The target is an exonuclease from Mariprofundus sp. NF.

Target sequence: MITILDFEASGLEPDSYPIQVAWNVGDEITSFLINPMTADDWDWWSSESELVHGIPRDFLIEHGSHIQDVAAAMVEHLSGTLVYSDAVSFDSFWCRRLFDAAGVQDKLLWRDFWFRINEGRPDSIPSSISWECGEWRRQLKQEALRNVILPEHKADNDVRIRMEIFRLATSG

Starting minibinder sequence: PPDVESMTFEELYELRERLLAQLLSLMDERKSNSNDSDDGDSKEIRKQMRQIIRILLEIEFALNGMDPDDYEALMKELAQ

Backbone model:
Amino acid sequence: MITILDFEASGLEPDSYPIQVAWNVGDEITSFLINPMTADDWDWWSSESELVHGIPRDFLIEHGSHIQDVAAAMVEHLSGTLVYSDAVSFDSFWCRRLFDAAGVQDKLLWRDFWFRINEGRPDSIPSSISWECGEWRRQLKQEALRNVILPEHKADNDVRIRMEIFRLATSG
Amino acid sequence: PPDVESMTFEELYELRERLLAQLLSLMDERKSNSNDSDDGDSKEIRKQMRQIIRILLEIEFALNGMDPDDYEALMKELAQ
């Protein structure tokens, strides 16, 4: 099993920040809510963004982990390993924001999740950039959603769904 | 403004790395300016950051082929 990581953030705005992270090592999933009050100037919030991720800011303040604890766990589990993301631009940006805020100097080794899935495409699909490959990946996701009966847009649920996509793509 | 759809994967990887570095630099610059209460410059930097985030979203779509409906929804959010 590859290591998959997902962030949820307060939005895609310049002022947004990470609010949840999850990853797997083997079959074990680690997940954190992130307390924004433990970082400097993580104040941006909108009710519209909350409708998307479903996590009230007061809940993060009350139950979220300290940014230093989250960053330390990420370094301990992930440093020196390949970390697969379906949106490397944003997950690496959120990771850099978190590590900078926590005073951590480490860098993770990011890889594109869907590129790894494309290695498992059927021989009948001639190219990873074809419409047929896109349709095959869409059907993998639909099957994974049927097998992992969990809602999307939670970092830990999204990691479980992608673990199932990887299982379907590599072993059938 | 780059034409993401005409770029090779190597060109997209290099652009992504440059844009992420630029995004972090603008974020740091904006934090320094907020201490001086310069709202005009902060708004311009924020606008530049939104432009970079939009290009990064295009790059992720080109590299990973995300669900077209999810891509359209995110681009609509960034258009505001």

All structures here are computed, and the effect of each mutation is inferred from those predictions rather than measured.

## Round 1: E60R

E60, on the binder's second helix, lies against target residues A87 to F90. It hydrogen bonds to the S89 side chain and the backbone of V88 and S89, but sits near the like-charged D112.

One would expect the E60R variant to bind about as tightly as the parent sequence, which stays in place. The arginine forms a salt bridge with the target's D86 and still touches A87 and F90. It also gives up the hydrogen bonds and approaches the target's positive R162, so gains and losses may cancel.

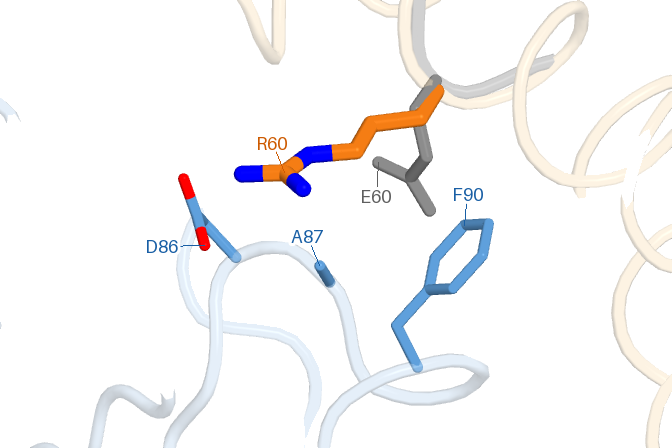
E60R near target D86, A87 and F90, with the old binder laid onto the new pose; the old side chain is gray, the new one orange and the target's residues blue. In every panel, a dashed line is a polar contact in that particular model; the description keeps to bonds found in a majority of the models.

## Round 2: R16M/M49I/L56I

On the binder's first helix, R16 rests on target V88 and S89 and forms a salt bridge with D112. On the second, M49 touches target P14, and L56 touches S89 and F90.

R16M/M49I/L56I is predicted to hurt binding severely and is dropped. The model cannot place this variant with confidence, so its contacts are unknown. Methionine cannot keep the salt bridge, and branched isoleucines can fit awkwardly in helices, but the blame cannot be divided.

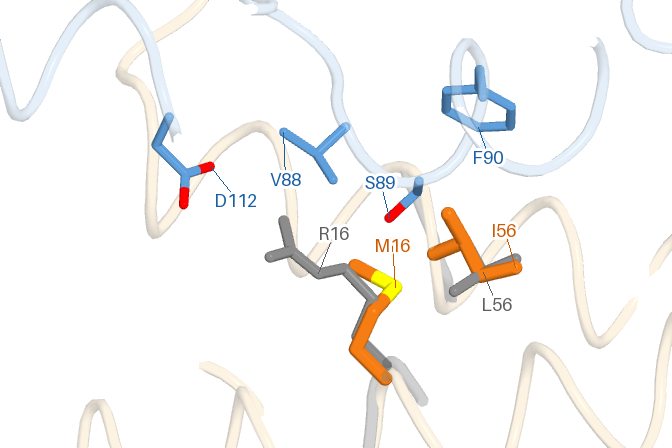
R16M and L56I laid onto the earlier design's pose, with target V88, S89, F90 and D112.

## Round 3: K31L

K31, on the binder's first helix, has no consistent contact with the target.

For K31L, the computed verdict is binding essentially unchanged, and the parent sequence stands. The leucine only grazes target D41, while the binder's L56 loses touch with F90. A hydrophobic side chain probably gains little with so little to bury itself against.

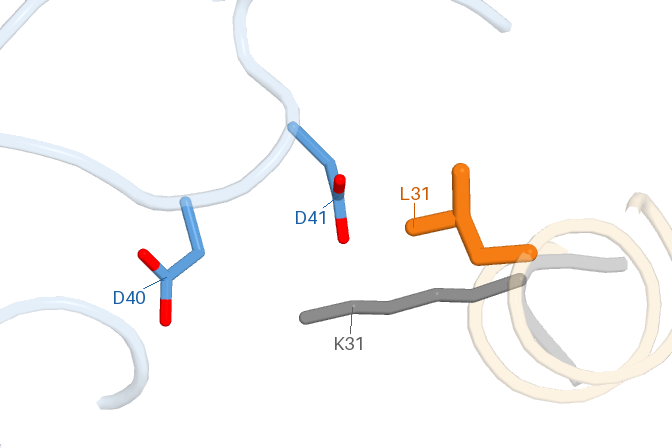
K31L with target D40 and D41.

## Round 4: K31N/R50K/Q80R

The binder's R50, on the second helix, forms a salt bridge with target E13 and leans on P14. Neither K31 nor the terminal Q80 holds a steady contact.

In predicted binding, K31N/R50K/Q80R is likely a wash, and it is not kept. K50 preserves both of the arginine's interactions, N31 just brushes target D100, and R80 finds no lasting partner. Either positive side chain seems able to serve at position 50.

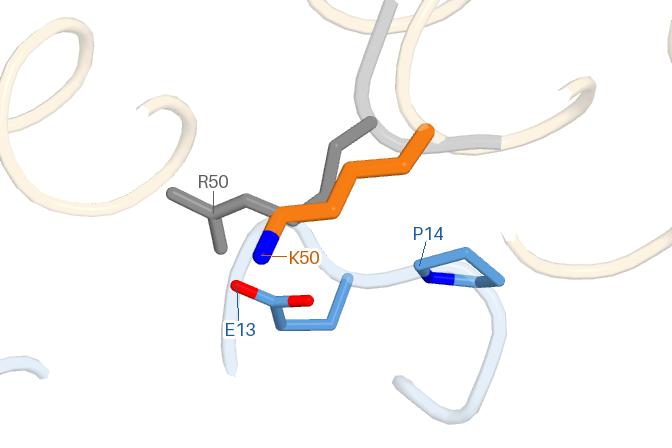
R50K with target E13 and P14.

## Round 5: R16H

This round changes only the binder's R16, which lies over target V88 and S89 and pairs with D112.

With R16H, the binder is expected to bind less strongly, so arginine stays. Histidine touches and hydrogen bonds to S89, but the V88 contact and the D112 salt bridge are gone. Being shorter and mostly uncharged, it probably cannot replace arginine's reach and charge. As a single mutation, this is direct evidence that position 16 matters.

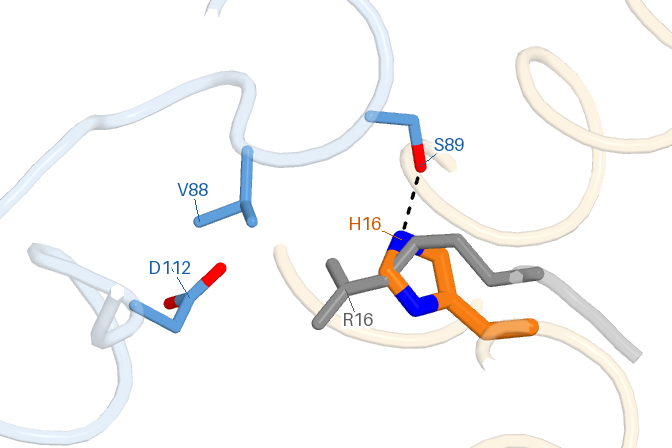
R16H with target V88, S89 and D112.

## Round 6: R16Q/L56E/E77M

Alongside the binder's R16, paired with target D112, and L56, against S89 and F90, this round changes E77. That third-helix glutamate sits near the target's similarly charged E13.

The R16Q/L56E/E77M variant shows reduced binding in the prediction and is set aside. Q16 scarcely reaches S89, E56 keeps the leucine's partners, and M77 settles against target E48. The mutations are not separated here, but every variant lacking R16 so far has fared worse, which points to the lost salt bridge.

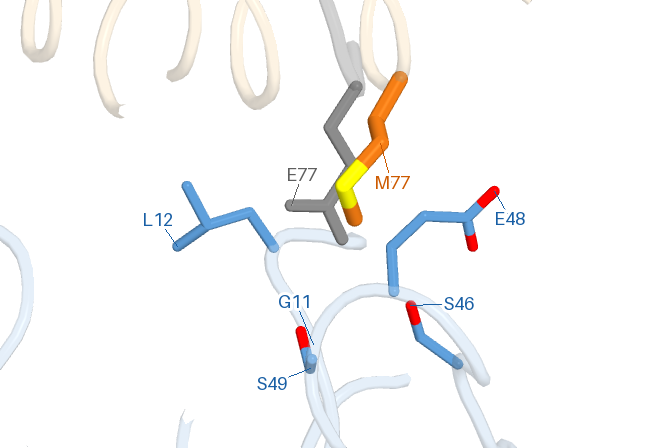
E77M with target G11, L12, S46, E48 and S49.

## Round 7: L56Q/A73I/L78F

The binder's L56 contacts target S89 and F90. On the third helix, A73 makes no steady contact and L78 touches target L12.

One would expect L56Q/A73I/L78F to bind more tightly, and it becomes the parent sequence. Q56 and F78 keep their predecessors' partners, while I73 reaches target E48, L51 and V52. Nearby, the binder's L74 picks up V52 and its E77 picks up G11. Fuller packing by the third helix is a plausible explanation, though no mutation is tested alone.

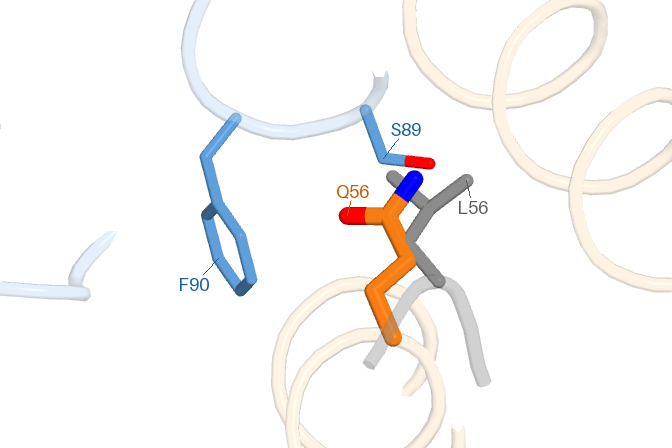
L56Q with target S89 and F90.

## Round 8: L20R

L20, one helical turn from the binder's R16, touches target S89.

L20R is predicted to help binding and is carried forward. The arginine spans target V88 and S89 and hydrogen bonds to S92. The binder's R16 now contacts V88 and its F9 reaches F115, although a few contacts elsewhere lapse. Arginine probably suits this partly polar surface because its long stem can pack while its tip reaches a serine hydroxyl, which leucine cannot hydrogen bond to.

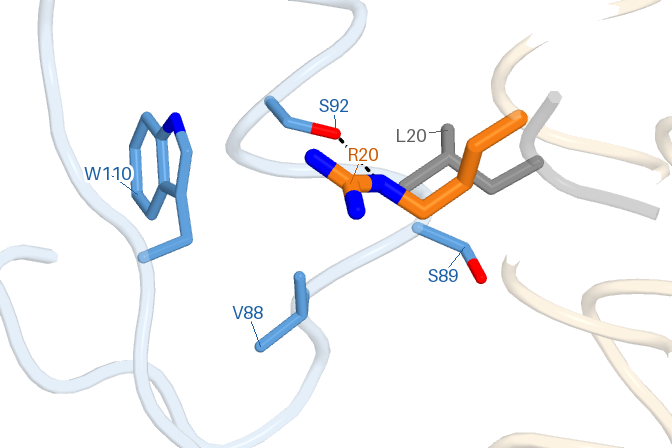
L20R with target V88, S89, S92 and W110.

## Round 9: R30K/E60N/N64T

The binder's R30, on the first helix, pairs with target D15, and E60 hydrogen bonds to V88 and S89. N64, in the loop after the second helix, lies against target D86 and W114 and hydrogen bonds to D112 and W114.

For R30K/E60N/N64T, the computed verdict is little change, so the parent sequence remains. K30 keeps the salt bridge, but N60 only skims target D86, A87 and F90, and T64 only skims W114. Those hydrogen bonds may be dispensable, or new third-helix contacts with target S49, L51 and V52 may compensate.

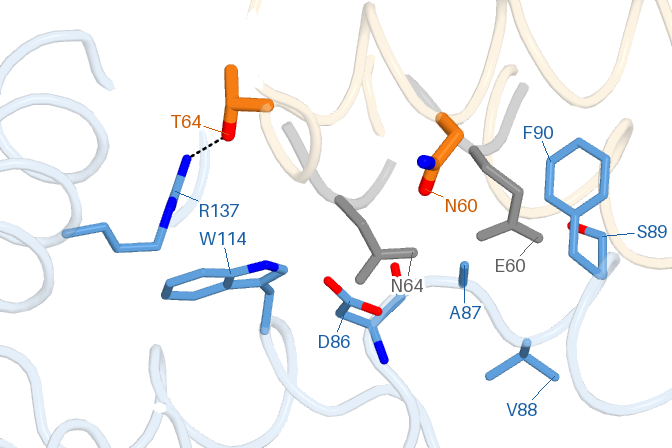
E60N and N64T with target D86, A87, V88, S89, F90, W114 and R137.

## Round 10: D28E/L63A

D28, on the binder's first helix, forms a salt bridge with target R96 while lying near the negative D100. L63, ending the second helix, rests on target F115.

D28E/L63A is likely a setback for predicted binding and is discarded. E28 loses R96 yet remains near D100, keeping the repulsion without the attraction. A63 makes a backbone hydrogen bond to target R137 but leaves F115, and the binder's R20 loses its bond to S92. Either mutation could be responsible.

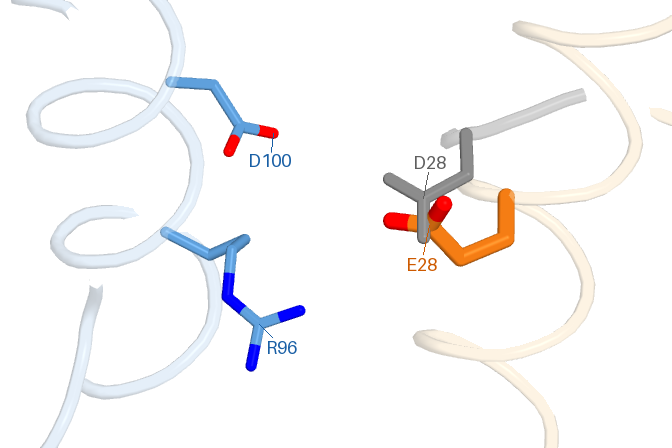
D28E with target R96 and D100.

## Round 11: R20Q/M27L

The binder's R20 covers target V88 and S89 and bonds to S92. Farther along the first helix, M27 lies against target F93, R96 and R97.

With R20Q/M27L, the binder is expected to bind far less strongly, and the pair is not kept. Q20 retains S89 and the S92 hydrogen bond but loses V88, as does the binder's R16. L27 keeps F93 and R96 but not R97. Given round 8, removing R20 is the leading suspect, and the hydrogen bond alone apparently does not account for its value.

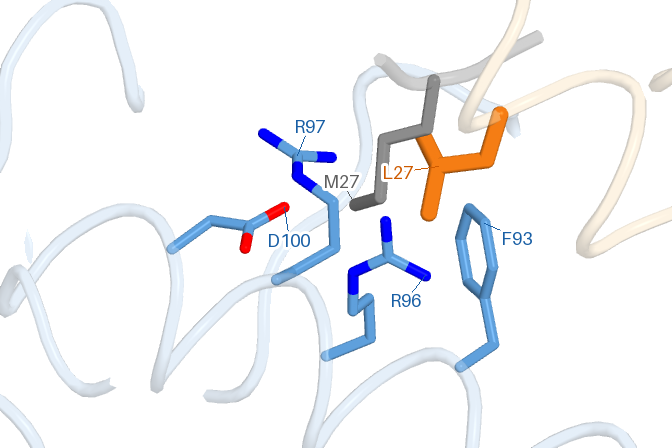
M27L with target F93, R96, R97 and D100.

## Round 12: M27L/E60R

Two earlier mutations now appear together. In the parent sequence, M27 contacts target F93, R96 and R97, while E60 bonds to V88 and S89 near the like-charged D112.

The M27L/E60R variant shows improved binding in the prediction and becomes the parent sequence. L27 keeps all of methionine's partners. R60 pairs with target D86 and lies on A87 and F90, this time with no close approach to R162, and the binder's Q56 gains a hydrogen bond to S89.

E60R alone made no clear difference in round 1, so the gain may come from M27L, the combination or the changed background. Leucine is evidently acceptable at 27, which strengthens the case against R20Q in round 11.

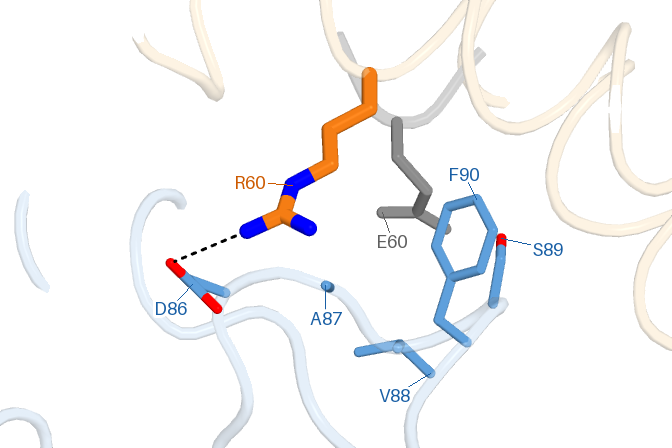
E60R with target D86, A87, V88, S89 and F90.

## Round 13: I53L/G65Y/Q80R

I53, midway along the binder's second helix, touches target L12 and P14. The loop residue G65 has no steady contact, and Q80 now hydrogen bonds to target E48.

One would expect I53L/G65Y/Q80R to bind more tightly, and all three mutations are kept. L53 fits among target E13, P14, F90 and F93. Y65 lies against D112 and W114 and hydrogen bonds to D112, while R80 forms a salt bridge with E48.

Each could contribute: leucine reaches aromatic rings, tyrosine supplies a ring and hydroxyl where glycine had no side chain, and arginine complements an acid. R80 had no partner in round 4, so its contact seems to depend on the surrounding design.

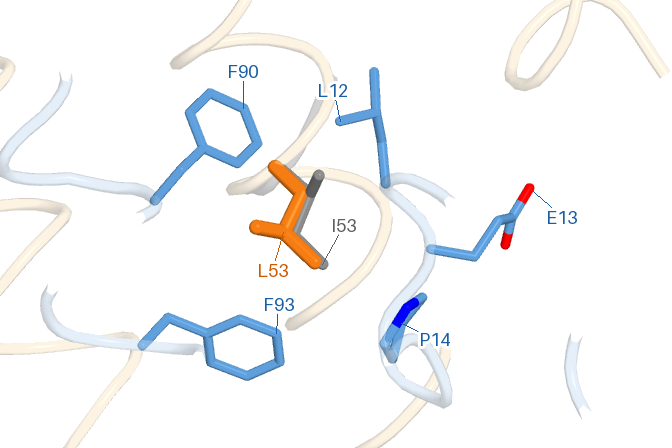
I53L with target L12, E13, P14, F90 and F93.

## Round 14: M49V/L53F/N64Y

The binder's M49 contacts target P14 and F93, beside L53 in its niche among E13, P14, F90 and F93. N64 now has only marginal contact with target G134, R137 and R138.

M49V/L53F/N64Y is predicted to hurt binding badly, and the parent sequence stays. V49 keeps its partners, F53 trades P14 for L12, and Y64 meets D112, W114 and F115. However, the binder shifts, losing the salt bridges from its K31 to target D100 and its R46 to E13. The bulky rings may force that move, though the branched valine could also contribute. New local contacts need not improve the whole interface.

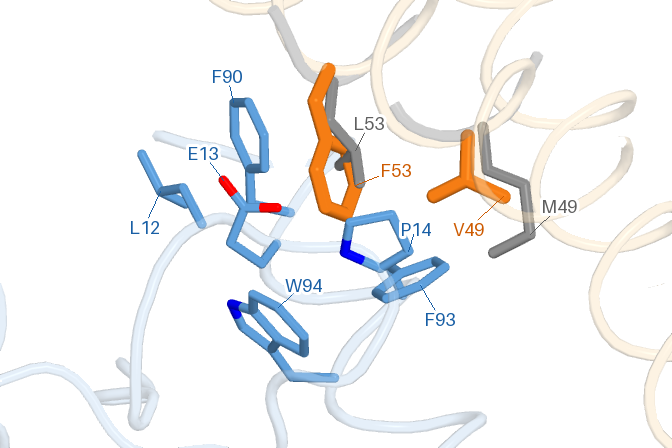
M49V and L53F with target L12, E13, P14, F90, F93 and W94.

## Round 15: E17D/Q22E/R50K

E17 and Q22, on the binder's first helix, make no steady contacts. R50 lies against target E13 and P14 and forms a salt bridge with E13.

For E17D/Q22E/R50K, the computed verdict is about the same binding, so the parent sequence is retained. D17 and E22 remain unengaged, and K50 reproduces the arginine's contacts, much as in round 4.

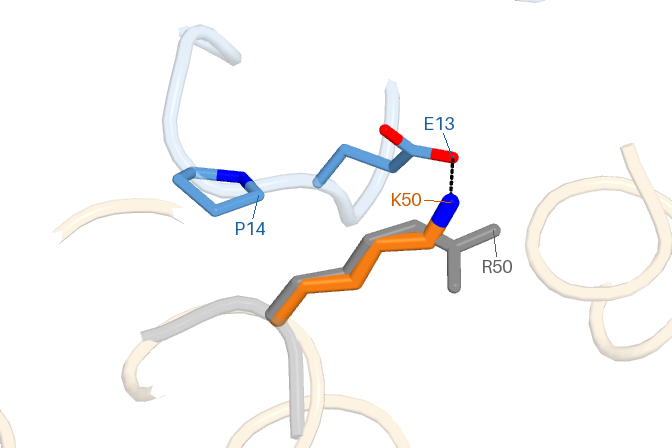
R50K with target E13 and P14.

## The resulting design

The best design is the one from round 13, carrying L20R/M27L/I53L/L56Q/E60R/G65Y/A73I/L78F/Q80R. It is predicted to bind far better than the starting sequence, with a confidently modelled interface.

Final sequence: PPDVESMTFEELYELRERLRAQLLSLLDERKSNSNDSDDGDSKEIRKQMRQILRIQLEIRFALNYMDPDDYEILMKEFAR

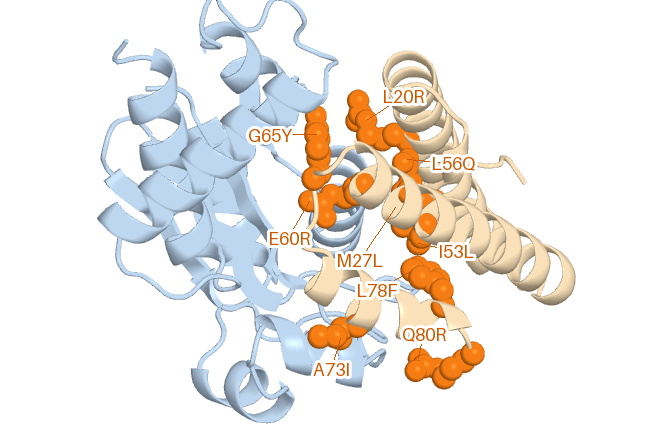
The final complex, with the target pale blue, the binder pale orange and side chains that differ from the start shown as orange spheres.

## What this target wants

The predictions most clearly favor arginine at binder positions 16 and 20, the first pairing with target D112 and the second covering V88 and S89. Single mutations support both.

Other preferences come from combined mutations and modelled contacts, so they are less certain. The target's P14, F90 and F93 suit medium-sized hydrophobic side chains, supplied by binder L23, L27, M49, L53 and L57, with polar Q56 accepted beside S89. On the third helix, I73, L74 and F78 cover target L12, L51 and V52, while the loop's Y65 offers a ring to W114 and a hydrogen bond to D112.

Around this core, the models favor positive binder residues facing target acids: 30, 46 and 50 toward E13 and D15, 60 toward D86, and 80 toward E48. Lysine appears adequate at 30 and 50, and the substitutions tried at 17, 22 and 31 make little difference.

Above all, the predictions argue against replacing R16 or R20 with shorter, neutral side chains. They also discourage combining D28E with L63A, and pairing valine at 49 with bulky rings at 53 and 64, which displaces the modelled binder.